# Mutations in a minibinder against a PfkB family carbohydrate kinase

The target is a PfkB family carbohydrate kinase from Alphaproteobacteria.

Target sequence: MKPKITVVGSFAVGMTIRTPVLPVFGETLLGSDFDMGPGGKGSNQAVAAARLGADAALVARVGSDPLATIAHDLYRAEGVDPAQVVALSDRATGVGFIILNTEGDNFIILDMGANDAMDAAAVDAAADRIAQSDVVMAVLEIPTAAASRAMALGRAAGRPHYPQSGAGASVARRNLRQCRCADAQ

Starting binder: MTKKELIELLVELVIELSSFTYSISEVIIKYILEDKTITVPDEVKNGFLDEFIEKNKDKIEKFKKLRKEVD

Here is the predicted structure of the unmutated complex.
């Protein structure tokens, strides 16, 4: 009954701080209004789908650090199926450091971390879930091999007379790097 | 089919929402789903919500109708 959606994507923690100016190397500045929360295009899409009433799953990689707990707590709370959100011992959870000035301009440093370990094998591990899905979505924040494999598996699982017409496409992003709604200010 | 149309509208809304933070997206979704327990902050109401509703008005109304039919 519920639409079944699988997102092959990303998770990153966004950390935001405000400062009127960027520091030069060697400088210490005082910032304000620190905020930290979940992000990543794949994660955002899976959560939005679940909130809109879909049976949503995310295929992603996180680290084994405390930031990965934010992902696990999020998916438990939002009802996103986390079976293919796999913790890696040798990669850190993705992070975005966002600096906002008083005019709402931003500076972003993004370390994709564990997201760069997404590959075709990781997607193949989710093949059964993908085969059962009405929609497979992939994001641009993961390696091309993983996104391409996700689309190939989604296409192969499609019914001969029920194509993946609303789905399976890599969602072209507005080029918003994991920015904590700087435009929304 | 009605289920196919629901899935397509769902995907389109998910794409449009993905440019927002989790907290902004949550407010917009609860407003779409008519969850009256939520308080909408003024900056969301007067800017992001109005823009999202205007851009996606037909999709939202069709999604809400089809969701009721599938439920």
């Amino acid at each position: 009954m519920k639409p079944k959606i699988t997102v092959v994507g990303s998770f990153a923690v966004g950390m935001t701080i405000r400062t009127p100016v960027l520091p030069v190397f060697g400088e210490t500045l005082l910032g304000s209004d620190f905020d930290m929360g979940p992000g990543g295009k794949g994660s955002n899409q899976a959560v939005a789908a679940a909130r809109l009433g879909a049976d949503a799953a995310l295929v992603a990689r996180v680290g084994s650090d405390p930031l990965a707990t934010i992902a696990h707590d999020l998916y438990r709370a939002e009802g996103v199926d986390p079976a293919q959100v796999v913790a890696l011992s040798d990669r850190a959870t993705g992070v975005g450091f966002i600096i906002l000035n008083t005019e709402g301009d931003n500076f972003i440093i993004l370390d994709m971390g564990a997201n760069d370990a997404m590959d075709a094998a990781a997607v193949d591990a989710a093949a059964d879930r993908i085969a059962q899905s009405d929609v497979v979505m992939a994001v641009l924040e993961i390696p091309t091999a993983a996104a391409s494999r996700a689309m190939a598996l989604g296409r192969a699982a499609g019914r001969p007379h029920y194509p993946q017409s609303g789905a399976g496409a890599s969602v072209a992003r507005r080029n918003l790097r994991q920015c904590r709604c700087a435009d929304a200010q | 089919m009605t289920k196919k149309e629901l899935i397509e509208l769902l995907v389109e809304l998910v794409i449009e929402l993905s440019s927002f933070t989790y907290s902004i997206s949550e407010v917009i979704i609860k407003y779409i789903l008519e969850d009256k327990t939520i308080t909408v902050p003024d900056e969301v109401k007067n800017g992001f919500l109005d823009e999202f509703i205007e851009k996606n008005k037909d999709k939202i109304e069709k999604f809400k109708k089809l969701r009721k039919e599938v439920d």

Every structure here is predicted, and the effect of each mutation is inferred from computation rather than measured.

## Leucine 13 to glutamine, threonine 21 to histidine

With these two mutations, the modelled interface deteriorates sharply. Binder position 13 only grazes target Leu52 in either form, and position 21 has no stable partner. The binder shifts, but the contacts do not explain the loss. The starting design remains the parent, the best design so far.

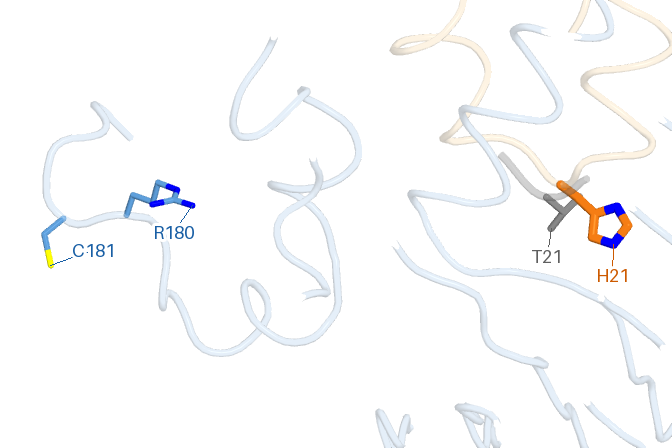
Threonine 21 to histidine near Arg180 and Cys181, with the old side chain gray, the new one orange and target residues blue. Here and below, any dashes link polar atoms that lie close in one sampled model; only those that persist from model to model count as bonds in the text.

## Isoleucine 24 to phenylalanine

The modelled interface holds steady. In this second-helix position, isoleucine rests on target Cys181, while phenylalanine meets Cys179 as the binder moves. One nonpolar contact replaces another, and the parent stays.

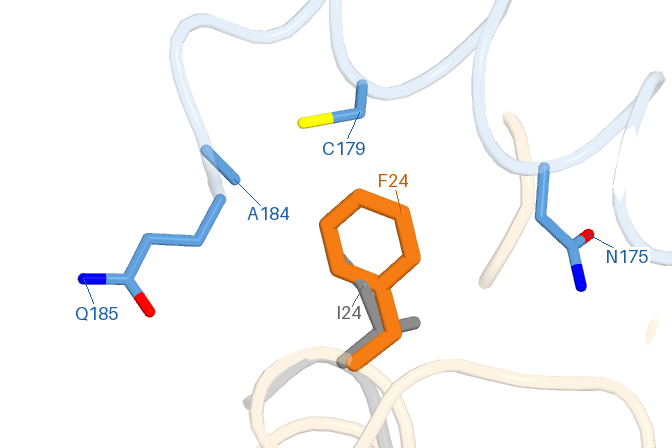
Isoleucine 24 to phenylalanine near target Asn175 and Cys179, with the old binder superimposed on the new pose.

## Leucine 17 to alanine, serine 19 to valine

This pair makes the modelled interface deteriorate and is dropped. Both lie in the first helix. Alanine gives up the leucine's light touch on target Ala48 and Leu52, while position 19 trades one set of glancing contacts for another. Neither can be blamed individually.

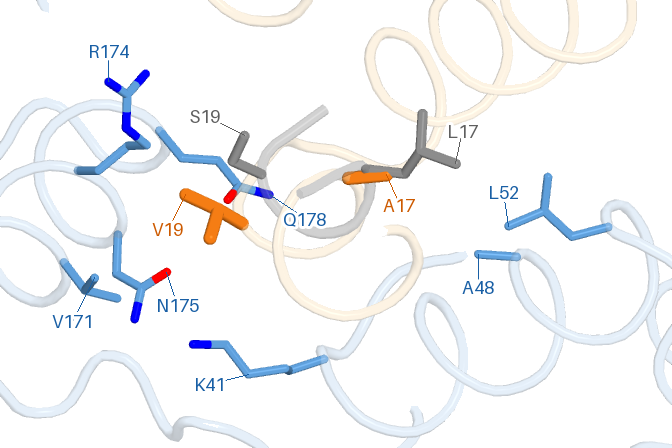
Leucine 17 to alanine and serine 19 to valine, with target Lys41, Ala48, Leu52 and Asn175.

## Lysine 4 to glutamate

Reversing this charge leaves the modelled interface much the same. Neither side chain engages the target consistently, which probably explains the indifference. Lys4 is retained.

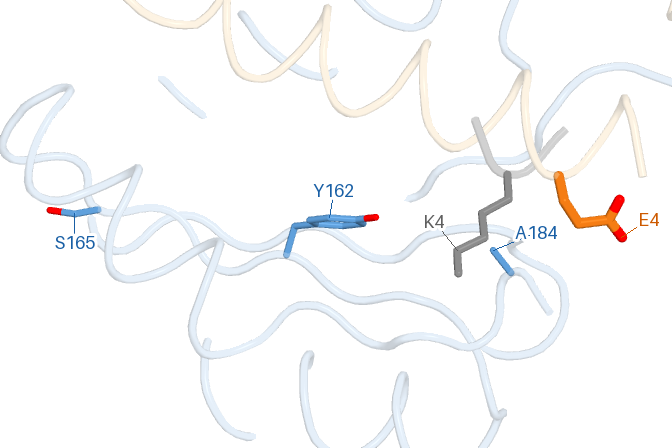
Lysine 4 to glutamate, with target Tyr162, Ser165 and Ala184.

## Serine 18 to asparagine

The modelled interface is essentially unchanged. Serine lies against target Gln45 and hydrogen-bonds to Lys41 through its backbone. Asparagine contacts both but bonds to Gln45 instead, apparently an even exchange. The parent keeps serine.

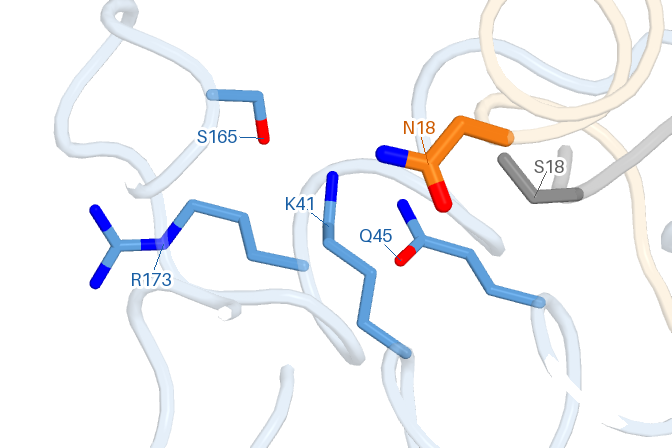
Serine 18 to asparagine beside target Lys41 and Gln45.

## Valine 14 to methionine

Here the modelled interface deteriorates, so valine stays. From the first helix, Val14 nestles against target Gln45, Ala48, Ala49 and Met137. Methionine reaches Ile5 but loses Ala48 as the binder shifts, suggesting that it is too long for the site.

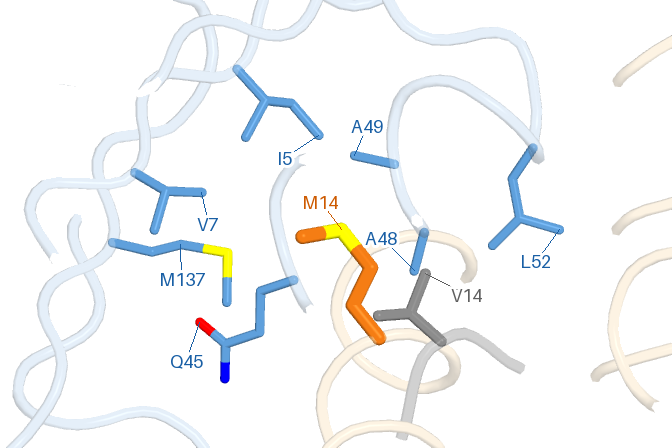
Valine 14 to methionine among target Ile5, Gln45, Ala48, Ala49 and Met137.

## Glutamate 8 to aspartate

Little changes in the modelled interface. The mutation shortens an acidic side chain that has no lasting target contact before or after, and it is not kept.

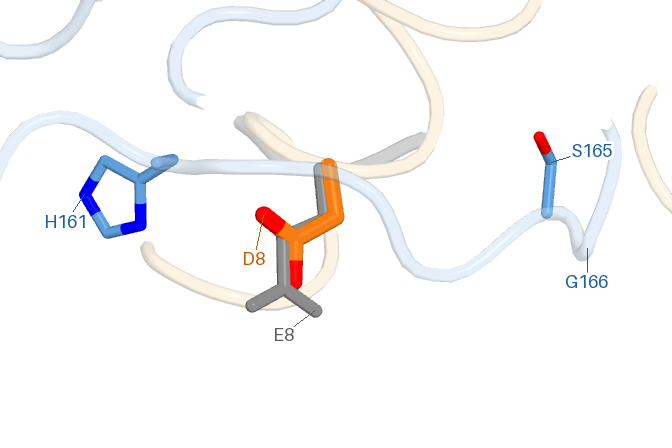
Glutamate 8 to aspartate, with target His161, Ser165 and Gly166.

## Serine 25 to glutamine

The modelled interface improves, and this mutant becomes the parent. Serine, in the second helix, scarcely reaches target Ala48 and Arg51. Glutamine lies against Ala48 and hydrogen-bonds to Arg51, so its extra length probably bridges a gap. As the binder resettles, its Ser18 backbone bonds to target Asn44, although its Glu26 loses a salt bridge to Arg51.

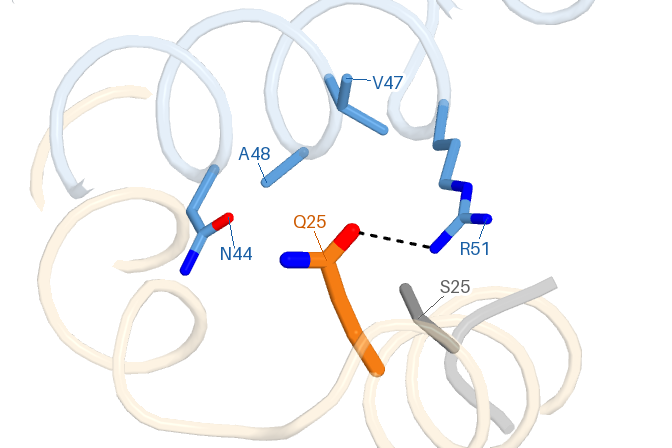
Serine 25 to glutamine beside target Asn44, Ala48 and Arg51.

## Phenylalanine 63 to isoleucine

A large deterioration of the modelled interface follows, and the mutant is discarded. Phe63 extends from the third helix to target Leu52, a contact that the shorter, branched isoleucine cannot hold. The binder shifts, and new hydrogen bonds elsewhere evidently fail to compensate.

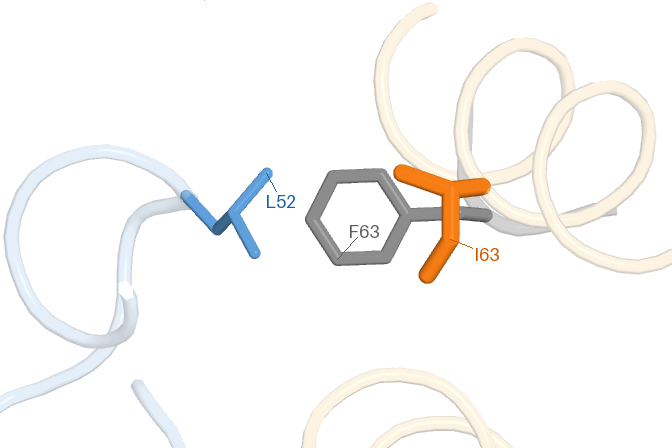
Phenylalanine 63 to isoleucine opposite target Leu52.

## Valine 14 to isoleucine

The modelled interface neither gains nor loses appreciably. Isoleucine meets the same target residues as valine: Gln45, Ala48, Ala49 and Met137. One extra carbon seems tolerable but brings no advantage, so the parent stands.

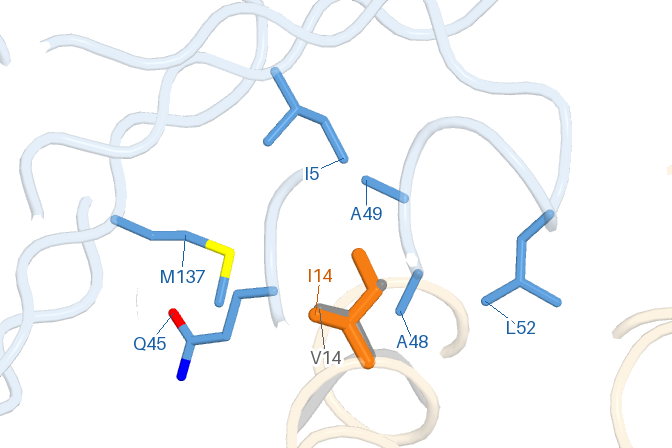
Valine 14 to isoleucine among target Gln45, Ala48, Ala49 and Met137.

## Glutamate 8 to aspartate, valine 14 to phenylalanine

Together these make the modelled interface deteriorate severely, and neither is kept. Position 8 remains marginal. Phenylalanine, like methionine, extends to target Ile5, while binder Ile7, Val11 and Ile29 each lose a contact. Since aspartate alone was neutral in the earlier parent, the likelier cause is the ring displacing the binder.

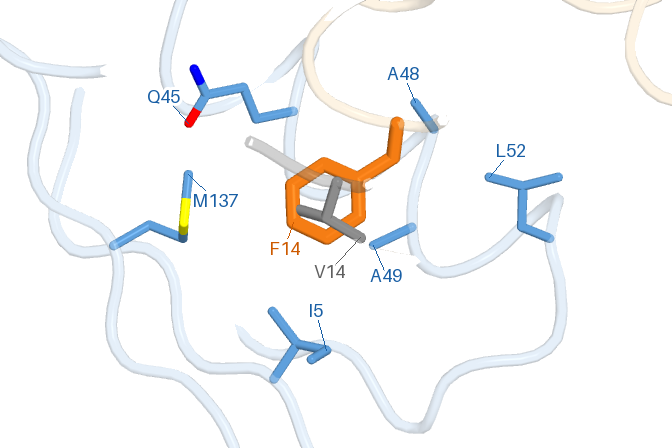
Valine 14 to phenylalanine among target Ile5, Gln45, Ala48, Ala49 and Met137.

## Tyrosine 22 to tryptophan, leucine 33 to serine

Again the modelled interface deteriorates steeply, leaving the parent in place. Tyr22, in the second helix, lies against target Pro38, Asn44, Val47, Arg51 and Leu74, with hydrogen bonds to Ser43, Asn44 and Arg51. Tryptophan keeps most of the packing but none of those bonds. Ser33 loses the leucine's faint contact with target Arg51 and Leu52. Excess bulk at 22 is plausible, but the two effects cannot be separated.

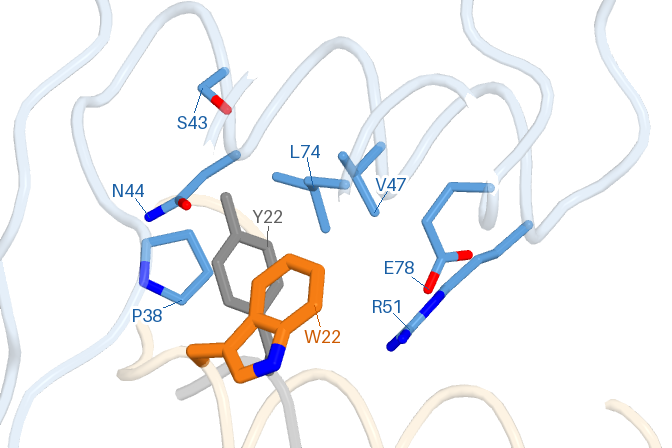
Tyrosine 22 to tryptophan among target Pro38, Asn44, Val47, Arg51 and Leu74.

## Serine 19 to asparagine, phenylalanine 48 to lysine

The modelled interface stays about level. Binder position 19 exchanges a backbone hydrogen bond to target Arg174 for a bond to Lys41. In the third helix, lysine gives up the phenylalanine's packing on target Cys179 and Cys181. Those contacts may be dispensable, or the changes may offset each other. Neither is carried forward.

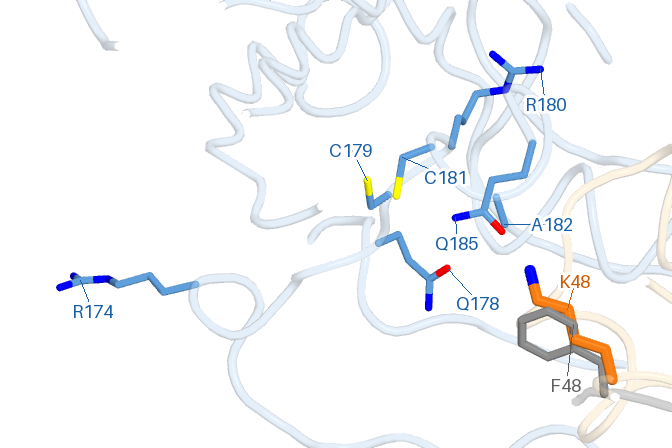
Phenylalanine 48 to lysine near target Cys179, Cys181 and Gln185.

## Isoleucine 29 to lysine, phenylalanine 48 to alanine

In this mutant the modelled interface deteriorates, and the parent is retained. Binder Ile29 covers target Ala48, Arg51 and Leu52, whereas lysine touches only the like-charged arginine. Alanine at binder position 48 loses both target cysteines. Because those were lost without net cost in the previous mutant, position 29 is the stronger suspect, though it is not tested alone.

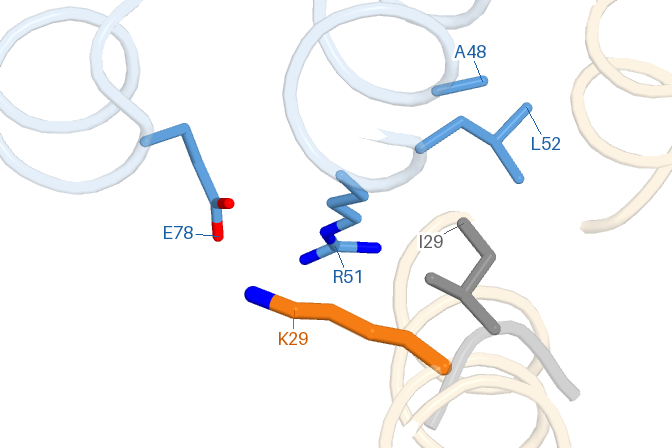
Isoleucine 29 to lysine opposite target Ala48, Arg51 and Leu52.

## Phenylalanine 63 to leucine

The modelled interface deteriorates, though less than with isoleucine. Leucine only brushes target Leu52, and binder Ile32 loses contact with it too. Both aliphatic replacements seem to lack the ring's reach, and Phe63 stays.

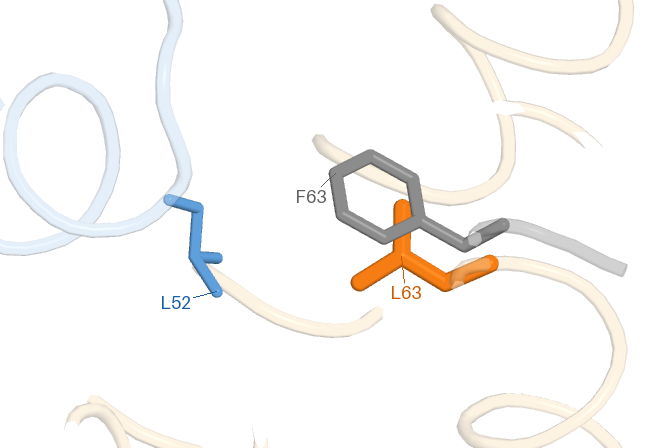
Phenylalanine 63 to leucine opposite target Leu52.

## Tyrosine 22 to leucine

This mutation improves the modelled interface and joins Gln25 in the parent. Leucine preserves packing on target Pro38, Asn44, Val47 and Leu74, along with the backbone hydrogen bond to Arg51. The bonds to Ser43 and Asn44 disappear, while binder Leu17 settles onto target Ala48. A compact hydrophobic fit appears to matter more here than the tyrosine's polar contacts.

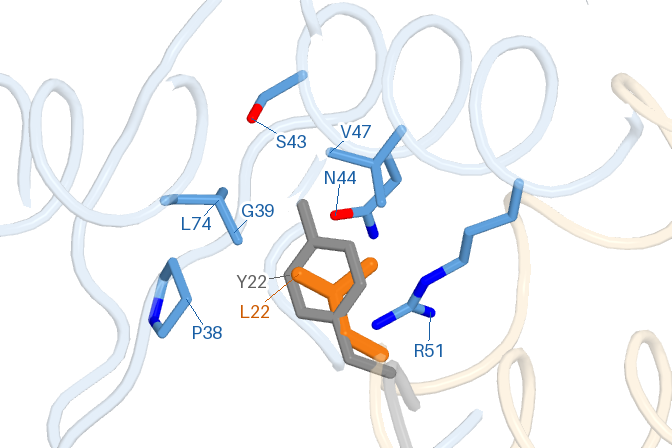
Tyrosine 22 to leucine among target Pro38, Asn44, Val47 and Leu74.

## Lysine 3 to arginine, valine 14 to alanine

With this pair the modelled interface improves, and both are kept. Arginine maintains the lysine's salt bridge to target Asp134 and adds hydrogen bonds to the backbone of Met1 and Lys2. Alanine retains only target Ala48 and Ala49, while binder Leu10 moves from Pro3 and Ile5 onto Ala49 and Ala54. The added bonds, the reduced bulk or both could be responsible.

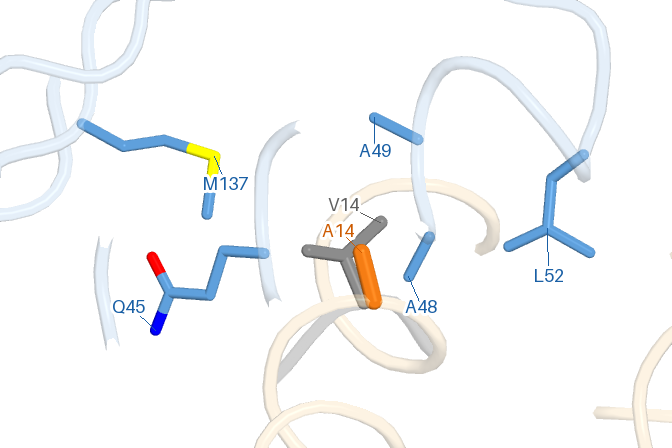
Valine 14 to alanine among target Gln45, Ala48, Ala49 and Met137.

## Lysine 4 to glutamate, leucine 10 to methionine

No real change in the modelled interface results, and the parent stays. Position 4 still lacks a partner. Methionine keeps target Leu52 and Ala54 and trades Ala49 for Pro3 and Ile5, seemingly an equivalent hydrophobic fit.

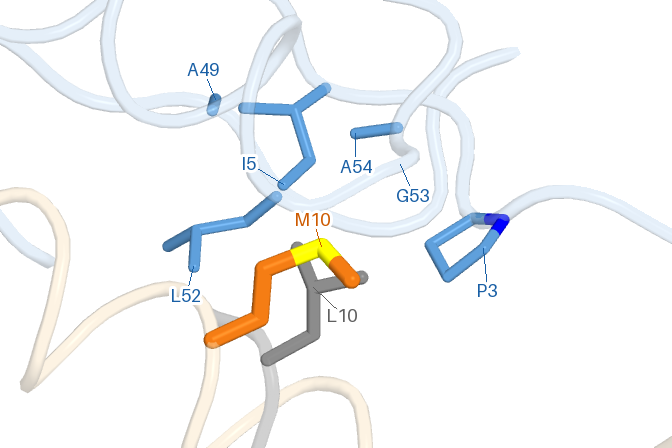
Leucine 10 to methionine among target Pro3, Ile5, Ala49, Leu52 and Ala54.

## The resulting design

The best design carries Arg3, Ala14, Leu22 and Gln25. Its modelled interface is confidently predicted and greatly improved over the start.

Final binder: MTRKELIELLVELAIELSSFTLSIQEVIIKYILEDKTITVPDEVKNGFLDEFIEKNKDKIEKFKKLRKEVD

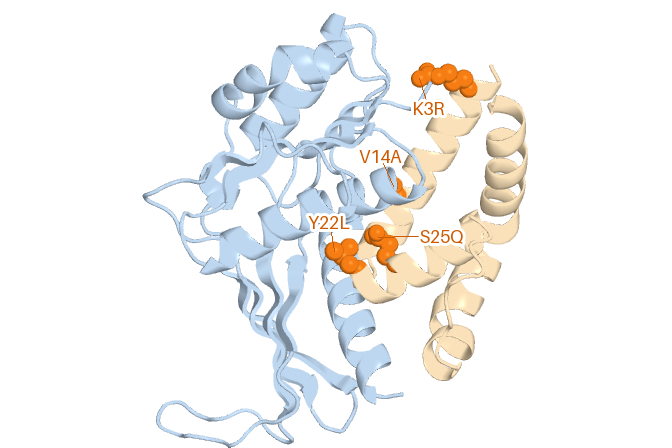
The final complex, with the target pale blue, the binder pale orange and the mutated side chains as orange spheres.

## What this target wants from a binder

The predictions favor close, mostly nonpolar packing along the target helix that runs through Asn44, Ala48, Arg51 and Leu52. Binder position 14, facing target Ala48 and Ala49, suits a small residue: alanine features in the best design, valine and isoleucine are tolerated, and methionine and probably phenylalanine are best avoided. At 22, leucine is preferred to tyrosine against target Pro38, Val47 and Leu74, and tryptophan is suspect. Target Leu52 is best covered by phenylalanine at 63, rather than leucine or isoleucine, supported by hydrophobic residues at 10 and 29. Lysine at 29 looks unfavorable.

Among polar contacts, the predictions favor glutamine at 25, long enough to bond to target Arg51, and are consistent with arginine at 3, pairing with target Asp134 and the nearby backbone. The changes tried at binder positions 4, 8, 18 and 24 offer little predicted gain.